Shaping a minibinder against an ASCH domain protein

The target is an ASCH domain protein from the Parcubacteria group. Its site combines strands bearing aromatic and aliphatic side chains, a loop with adjacent phenylalanines, and a polar edge formed by a helix and another loop.

Target sequence: MCDPQGLTPSGVAIYFTKIEKKCQPEHFKKILNGEKNFELRLADWQCQPGDILILREWDPETKDYTGRQIEKEVGYILKTKNITFFSKADAEKYGYQVIGFK

Starting binder, 94 residues: GESEKEERENEFFARFVLAMFELAEKLAEEFEKKGLSRKEFERRFKRRGREIKASFLKESKKKGIKLNEKNLELLFEEVLELGEEYLDEIEAEQ

Folding the sequences together gives this model.
Amino acid sequence: MCDPQGLTPSGVAIYFTKIEKKCQPEHFKKILNGEKNFELRLADWQCQPGDILILREWDPETKDYTGRQIEKEVGYILKTKNITFFSKADAEKYGYQVIGFK
Amino acid sequence: GESEKEERENEFFARFVLAMFELAEKLAEEFEKKGLSRKEFERRFKRRGREIKASFLKESKKKGIKLNEKNLELLFEEVLELGEEYLDEIEAEQ
């Protein structure tokens, strides 16, 4: 279910893509076992419904991938940029996005 | 159809997300104006957030909307954590 294209800039939102993202072990385990069906991320990158997130488990203690990964189809995206209460400079500039999985 | 059912579920969860962020924003503004302590921020977020979660779960059952209760709990915790990080930045700038 992957488009043959690589990732595109935010201005070309008509293609489905696969996007790799690091995922901390604590969240990865919960997504793998079905407890968690969303990701909350800084909105400094784009995705669209139908894209596939390839979540690669990455251990911040070892600073390396564990070798586990899962693929999750993006169902919807909620952006919080117009709600500016999160004060880190990047959060104020970009906001957050909640990406719900199918 | 199942597509419409999934859209209803996603929209319902999105409403919860917005409610949690709006709650955090309101309390963070009160903290910034020195109308709340950090302890009171956390207490009010947890109290009101649990009320909101219970209300959403009740509504979902009435409407036959499938809602993952653990997703609500995890989102609640992540938004609280973001709010507390914001309070840290306010304190560092003051």
């Amino acid at each position: 279910m992957c488009d043959p294209q690589g990732l595109t800039p935010s201005g070309v939102a008509i293609y489905f893509t696969k996007i790799e993202k690091k995922c901390q072990p604590e969240h990865f385990k919960k997504i793998l076992n079905g407890e968690k069906n969303f990701e909350l991320r800084l909105a400094d990158w784009q995705c669209q419904p139908g894209d596939i997130l390839i979540l690669r488990e990455w251990d911040p203690e070892t600073k390396d991938y564990t070798g586990r990964q899962i693929e999750k189809e993006v169902g919807y995206i909620l952006k919080t940029k117009n709600i500016t209460f999160f004060s880190k400079a990047d959060a104020e500039k970009y906001g957050y996005q909640v990406i719900g999985f199918k | 159809g199942e597509s419409e059912k999934e859209e209803r579920e996603n929209e319902f969860f999105a409403r919860f997300v917005l409610a949690m962020f709006e709650l955090a924003e309101k309390l963070a503004e009160e903290f910034e104006k020195k109308g709340l302590s950090r302890k009171e921020f956390e207490r009010r977020f947890k109290r009101r957030g649990r009320e909101i979660k219970a209300s959403f779960l009740k509504e979902s059952k009435k409407k036959g909307i499938k809602l993952n209760e653990k997703n609500l709990e995890l989102l609640f915790e992540e938004v609280l954590e973001l709010g507390e990080e914001y309070l840290d930045e306010i304190e560092a700038e003051q």

All structures and outcomes here are computed, and none has been checked by experiment. The binder meets the site with helix 2, which includes positions 10 to 28, and helix 4, which includes positions 70 to 89. Mutations are always in the binder, and each mutant is compared with its parent, the best design so far.

The first mutant is Phe21→His + Leu75→Ala + Leu82→Met. Phe21 lies against target Leu40, Thr80, Phe85 and Phe86, Leu75 against target Phe38, and Leu82 against target Leu40, Phe86 and Tyr96. Predicted binding is far weaker. No reliable pose emerges, but a polar ring and a shortened side chain plausibly cover this hydrophobic surface poorly.

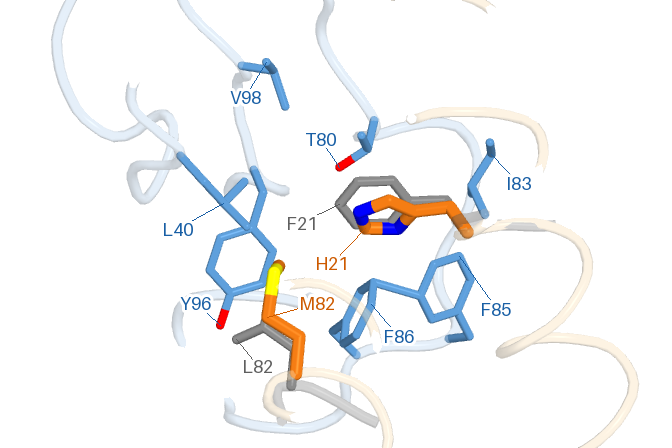
Phe21→His and Leu82→Met laid onto the parent's pose near target Leu40, Phe86 and Tyr96, with old side chains gray, new ones orange and target residues blue. Only one of the repeated predictions is pictured each time, with dashes for its possible hydrogen bonds; the description keeps to bonds found in a majority of the models.

Asn10→Trp + Phe21→His + Leu74→Trp changes the same phenylalanine, along with Asn10, which touches target Tyr76, and Leu74, which touches target Lys30, Lys36 and Phe38. The mutant ranks far worse and cannot be placed with confidence. His21 is again a suspect, although either bulky tryptophan could also interfere.

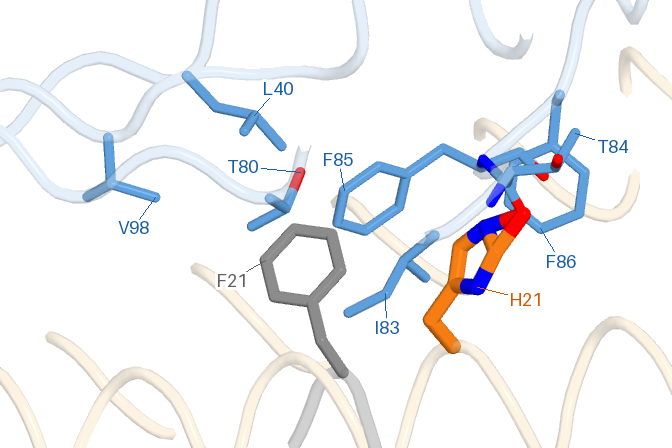
Phe21→His beside target Leu40, Thr80, Phe85 and Phe86.

Glu6→Val + Glu85→Tyr alters residues in helices 1 and 4 that make no consistent contact with the target. Predicted affinity is essentially unchanged, and the parent stays. Neither new side chain engages the target, which probably explains the indifference.

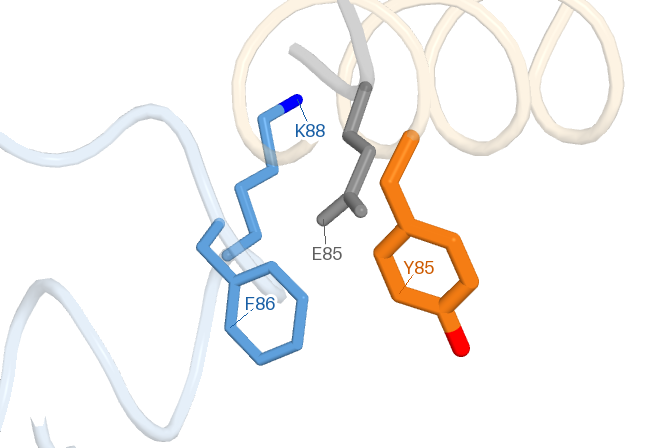
Glu85→Tyr with target Phe86 and Lys88.

In Ala14→Ser + Lys70→Thr + Gly83→Thr, the old alanine rests on target Leu78, the lysine forms a salt bridge with target Glu35, and the glycine grazes target Phe86. The combination is predicted to stabilize the complex and becomes the parent. Ser14 and Thr70 keep the same neighbors, without the salt bridge. Binder Glu78 gains contact with target His27, while Phe13 leaves target Tyr76 and Phe21 leaves target Phe85. These mixed changes do not explain the gain.

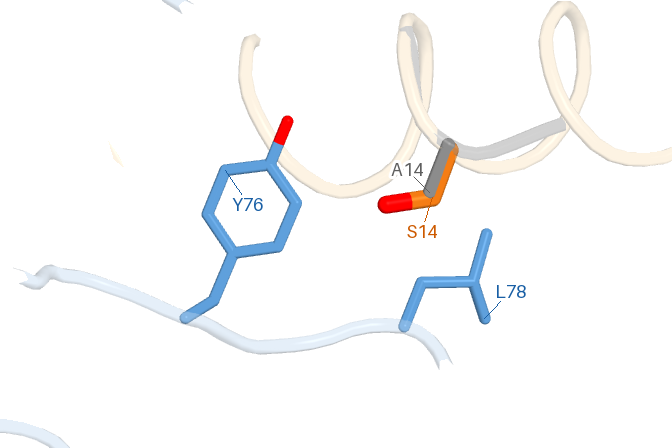
Ala14→Ser near target Tyr76 and Leu78, with the old binder laid onto the new pose.

Leu18→Lys + Glu78→Ala replaces a leucine lying on target Leu78 and Ile83, and a glutamate that touches target His27 and Phe38 and pairs with target Lys36. Predicted affinity is lower. Lys18 only brushes target Ile83, and Ala78 hardly reaches target Leu40. The lost hydrophobic packing, the lost salt bridge or both could be responsible.

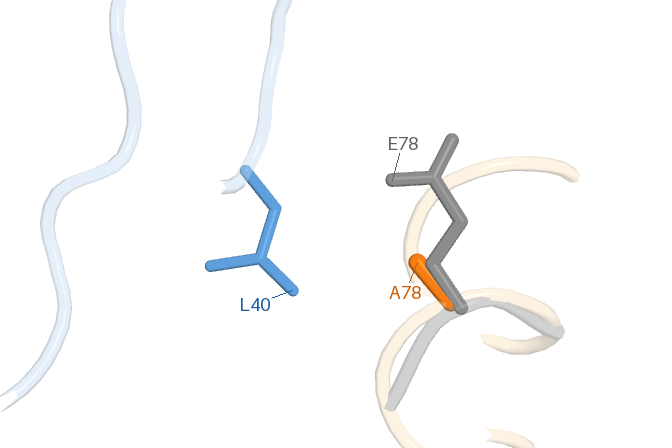
Glu78→Ala near target Leu40, with the old binder laid onto the new pose.

Ser14→Tyr + Leu74→His + Glu78→Ser changes that glutamate together with the serine on target Leu78 and the leucine among target Lys30, Lys36 and Phe38. It ranks worse. New polar contacts appear, including a salt bridge from binder Glu77 to target Lys30. They apparently fail to offset the missing bridge to target Lys36 and the withdrawal of binder Val17 and Leu18 from target Leu78, where Tyr14 now sits.

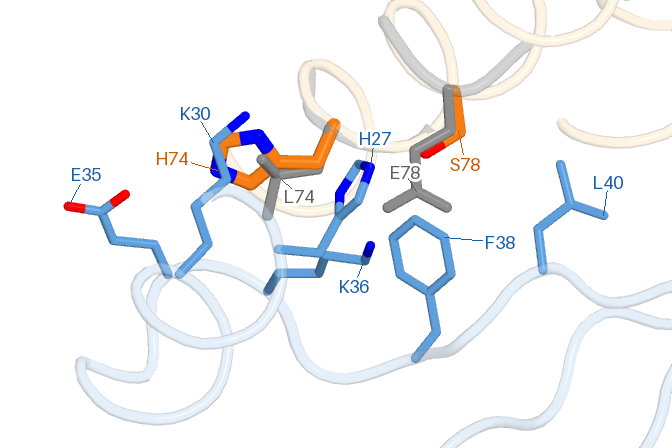
Leu74→His and Glu78→Ser near target His27, Lys30, Lys36 and Phe38, overlaid in the new pose.

Leu75→Met + Glu78→Lys + Leu82→His runs along helix 4, where Leu75 meets target Phe38, Glu78 pairs with target Lys36, and Leu82 now just reaches target Leu40. The set is predicted to destabilize the complex greatly. There is no trustworthy pose to inspect, though a lysine facing target Lys36 would be expected to turn attraction into repulsion.

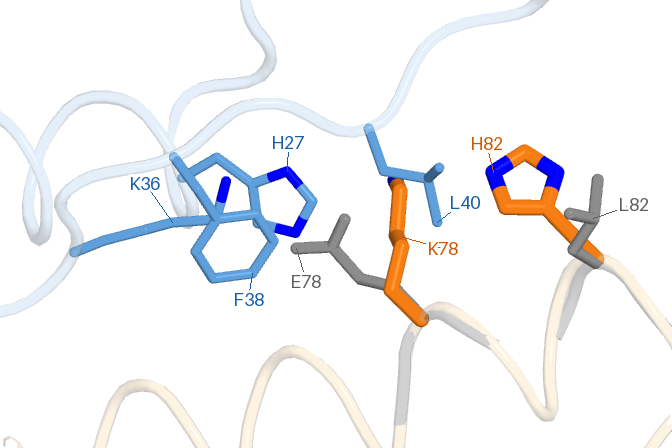
Glu78→Lys and Leu82→His laid onto the parent's pose near target His27, Lys36, Phe38 and Leu40.

Phe13→Glu + Leu18→Phe affects helix 2 contacts with target Phe38 and with target Leu78 and Ile83, respectively. Predicted binding is weaker. Glu13 hydrogen bonds to target Tyr76 but gives up target Phe38, and Phe18 retains only target Leu78. Binder Glu78 also loses target His27. The hydrogen bond and some gains elsewhere seem a poor exchange for that packing.

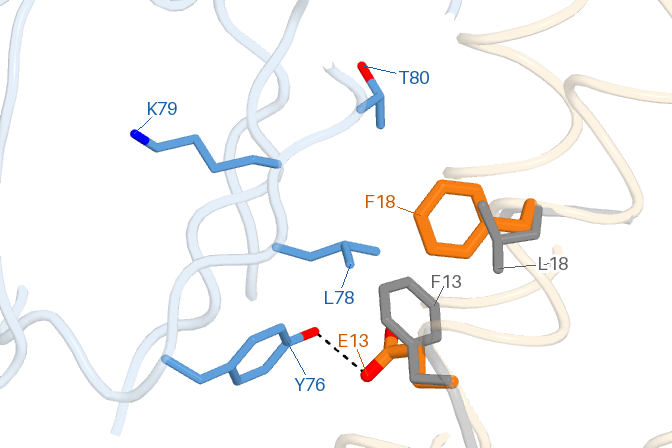
Phe13→Glu and Leu18→Phe near target Tyr76 and Leu78, overlaid in the new pose.

Leu18→Gly + Glu22→Arg + Glu78→Ala involves the leucine on target Leu78 and Ile83, a glutamate with no regular partner, and the glutamate paired with target Lys36. This mutant ranks far worse, and its placement is uncertain. Besides removing useful side chains, it introduces glycine, which may loosen helix 2.

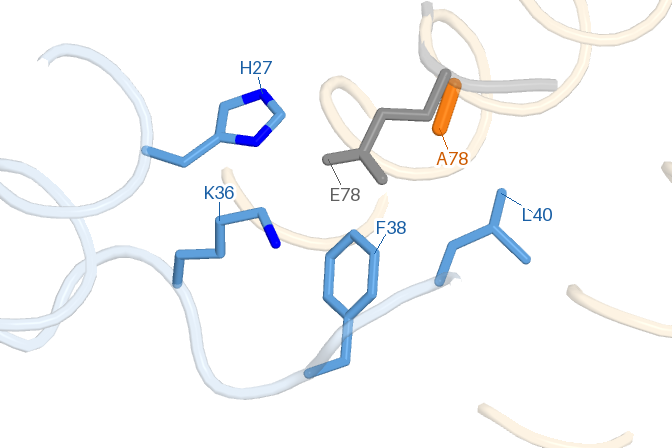
Glu78→Ala laid onto the parent's pose near target His27, Lys36 and Phe38.

Next comes Phe21→Leu + Glu25→Val + Asn71→His. In the parent, Phe21 touches target Leu40 and Thr80, Glu25 touches target Phe85, and Asn71 hydrogen bonds to the backbone of target Asn37. Predicted affinity is lower. His71 preserves the bond and Val25 adds target Phe86, but Leu21 no longer reaches target Leu40. Together with the histidine mutants at position 21, this suggests a need for a large, nonpolar ring there.

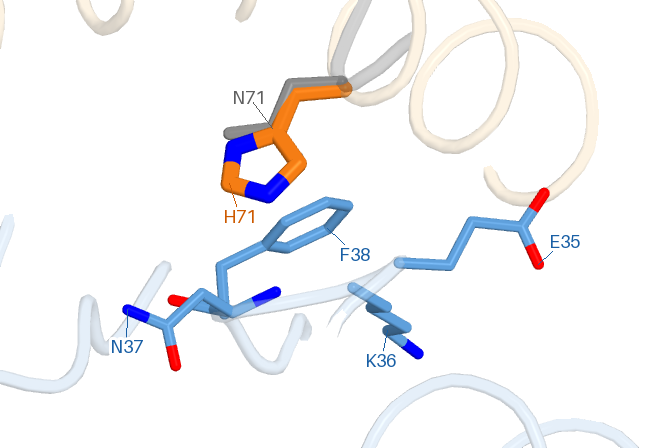
Asn71→His beside target Asn37 and Phe38, overlaid in the new pose.

Glu25→Lys + Phe56→Gln reverses a charge beside target Phe85 and changes a helix 3 residue with no lasting target contact. Predicted binding is stronger, and both mutations are carried forward. Lys25 still rests on target Phe85, and Gln56 stays out of contact. Lysine's long chain can suit an aromatic face, but the contacts reveal no clear cause.

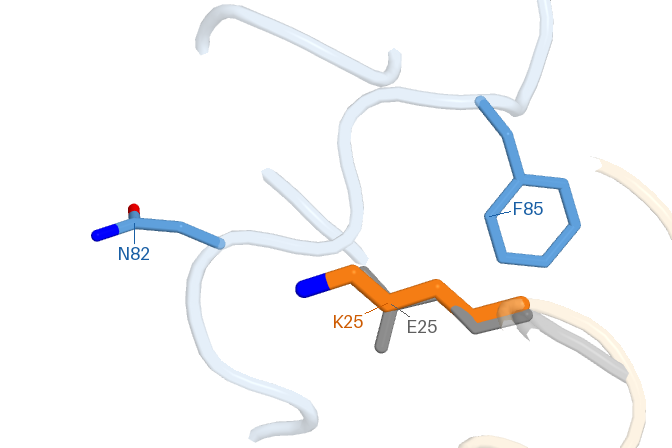
Glu25→Lys near target Asn82 and Phe85, overlaid in the new pose.

In Asn10→Pro + Glu22→Lys + Leu74→Ile, Asn10 starts on target Tyr76, Glu22 has no regular partner, and Leu74 meets target Lys30, Lys36 and Phe38. The mutant ranks better and becomes the parent. Pro10 keeps target Tyr76, Lys22 reaches target Ile83, and Ile74 adds target Glu35 to the leucine's contacts. The broader packing may help, though no single mutation can be credited.

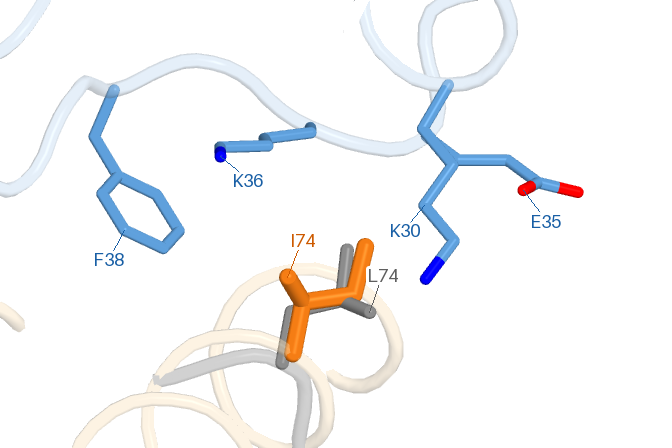
Leu74→Ile among target Lys30, Glu35, Lys36 and Phe38.

Pro10→Asn + Ser14→Ala restores two starting residues, where Pro10 lies on target Tyr76 and Ser14 now skims target Tyr76 and Leu78. The reversal is predicted to destabilize the complex. Asn10 keeps the tyrosine contact and Ala14 settles on target Leu78, but binder Leu18 loses that same leucine. Proline, serine or both may help position helix 2.

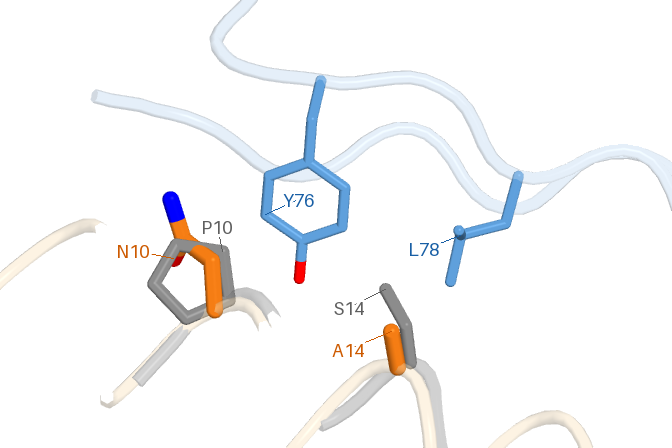
Pro10→Asn and Ser14→Ala beside target Tyr76 and Leu78.

Ser14→Met + Glu78→Asp + Tyr86→Leu changes the lightly engaged serine, a glutamate that now hydrogen bonds to target His27, and a tyrosine lying along target Phe85, Phe86 and Ser87. Predicted affinity is much lower. Asp78 keeps the salt bridge to target Lys36 but loses target His27 and Phe38, suggesting that length matters as well as charge. Leu86 loses target Phe85, and as Met14 meets target Tyr76, binder Phe13 leaves it.

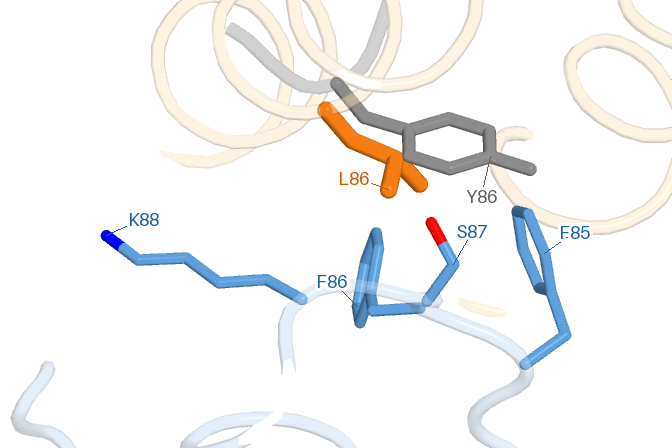
Tyr86→Leu beside target Phe85, Phe86 and Ser87.

Ser14→Glu + Ala24→Val + Ile74→Leu alters the same serine, an alanine against target Phe85, and the isoleucine at the polar edge. The mutant ranks worse. Glu14 contacts target Tyr76 and Leu78, but Leu74 loses target Glu35, and neither Val24 nor Lys25 holds target Phe85. Branched valine may fit less easily against that ring than alanine.

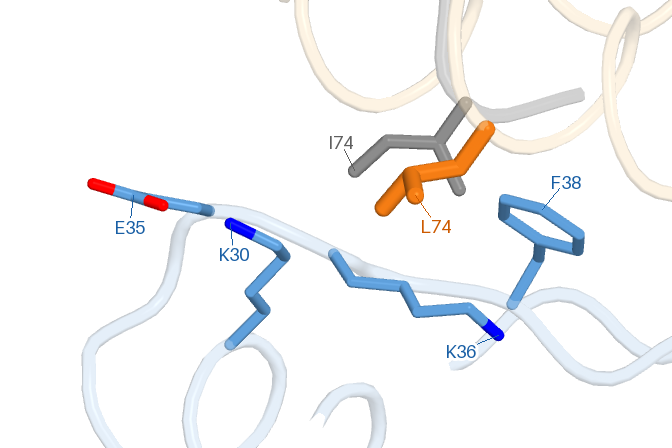
Ile74→Leu with target Lys30, Glu35, Lys36 and Phe38.

Ser14→Ala + Leu82→His + Glu89→Arg replaces the serine near target Leu78, a leucine now on target Phe86 and Tyr96, and a glutamate touching target Lys88. Predicted binding is far weaker. His82 hydrogen bonds to target Tyr96, yet placing a polar ring in this hydrophobic patch may be costly. Arg89 loses target Lys88, possibly through charge repulsion.

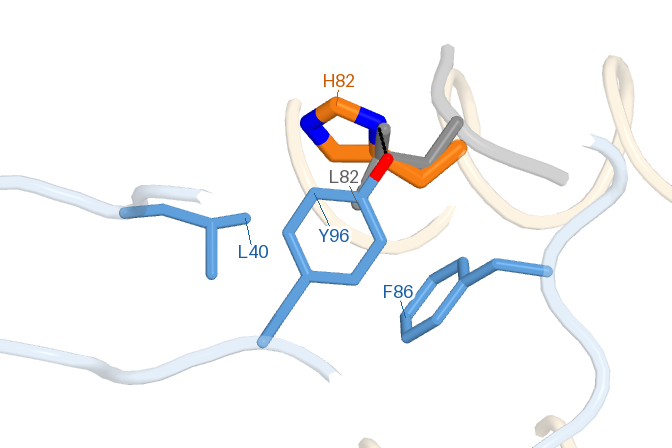
Leu82→His among target Leu40, Phe86 and Tyr96.

Lys25→Leu + Leu75→Tyr changes a lysine lying across target Ile83 and Phe85 and a leucine on target Phe38. The pair is predicted to destabilize the complex severely. Leu25 trades target Ile83 for target Thr84, and Tyr75 extends to target Val98. Meanwhile binder Lys22, Ala28 and Asn71 lose packing against target Ile83, Phe85 and Asn37, respectively, so the new side chains may shift both helices.

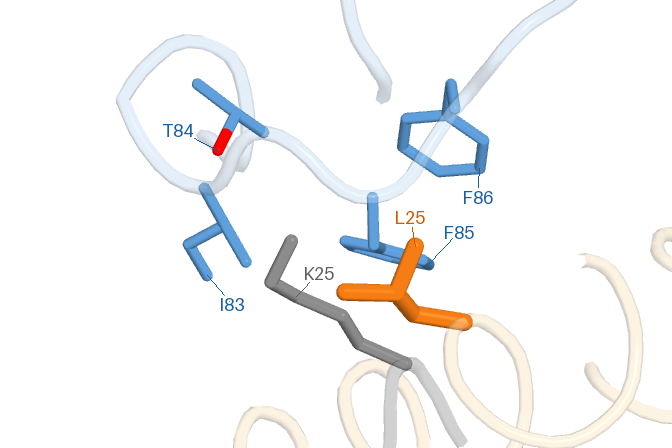
Lys25→Leu near target Ile83, Thr84 and Phe85.

Phe13→Tyr + Tyr86→Phe adds a hydroxyl to the ring on target Phe38 and Tyr76, and removes one from the ring along target Phe85, Phe86 and Ser87. It ranks far worse. Phe86 in the binder keeps the tyrosine's neighbors, whereas Tyr13 merely grazes target Tyr76, and Lys25 loses target Ile83. Position 13 is the likelier cause, although the mutations are not tested separately.

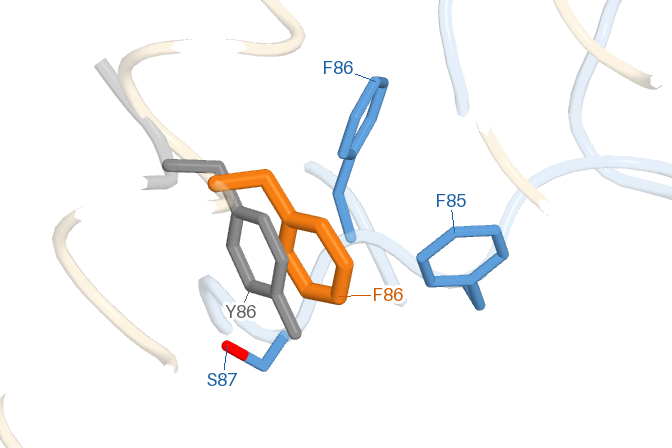
Binder Tyr86→Phe beside target Phe85, Phe86 and Ser87.

The best design carries Asn10→Pro + Ala14→Ser + Glu22→Lys + Glu25→Lys + Phe56→Gln + Lys70→Thr + Leu74→Ile + Gly83→Thr. It ranks far better than the start, and its interface is predicted with confidence.

Final sequence: GESEKEEREPEFFSRFVLAMFKLAKKLAEEFEKKGLSRKEFERRFKRRGREIKASQLKESKKKGIKLNETNLEILFEEVLELTEEYLDEIEAEQ

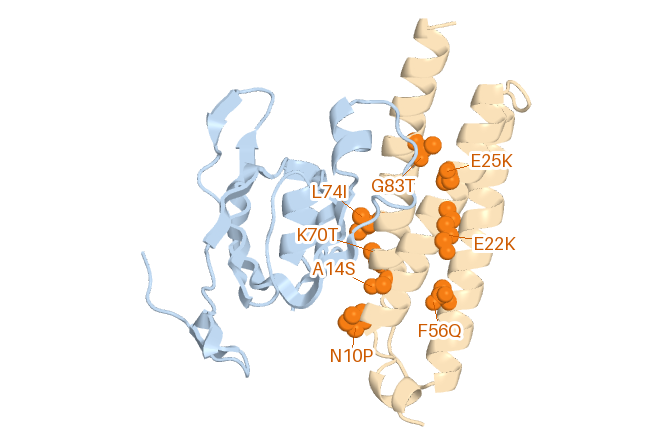
The final complex, with the target pale blue, the binder pale orange and side chains that differ from the start as orange spheres.

For this target, the predictions favor a hydrophobic center with a precisely fitted polar rim, though each preference is inferred from mutations made in groups. On helix 2, they favor Phe13 against target Phe38 and Tyr76, aliphatic Val17 and Leu18 over target Leu78, and Phe21 reaching target Leu40, Phe86 and Tyr96. Pro10 and a small Ser14 suit one end, while Lys22, a small Ala24 and Lys25 suit the loop bearing target Ile83 and Phe85.

On helix 4, they favor Ile74 and Leu75 around target Phe38, Leu82 on target Phe86 and Tyr96, and Tyr86 along the aromatic loop. Asn71 supplies a hydrogen bond to the target backbone, and Glu78 has the charge and length to engage both target Lys36 and His27. The predictions argue against polar residues in the hydrophobic center, shortening binder Glu78 or reversing its charge, and added bulk that gains a local contact while displacing its neighbors.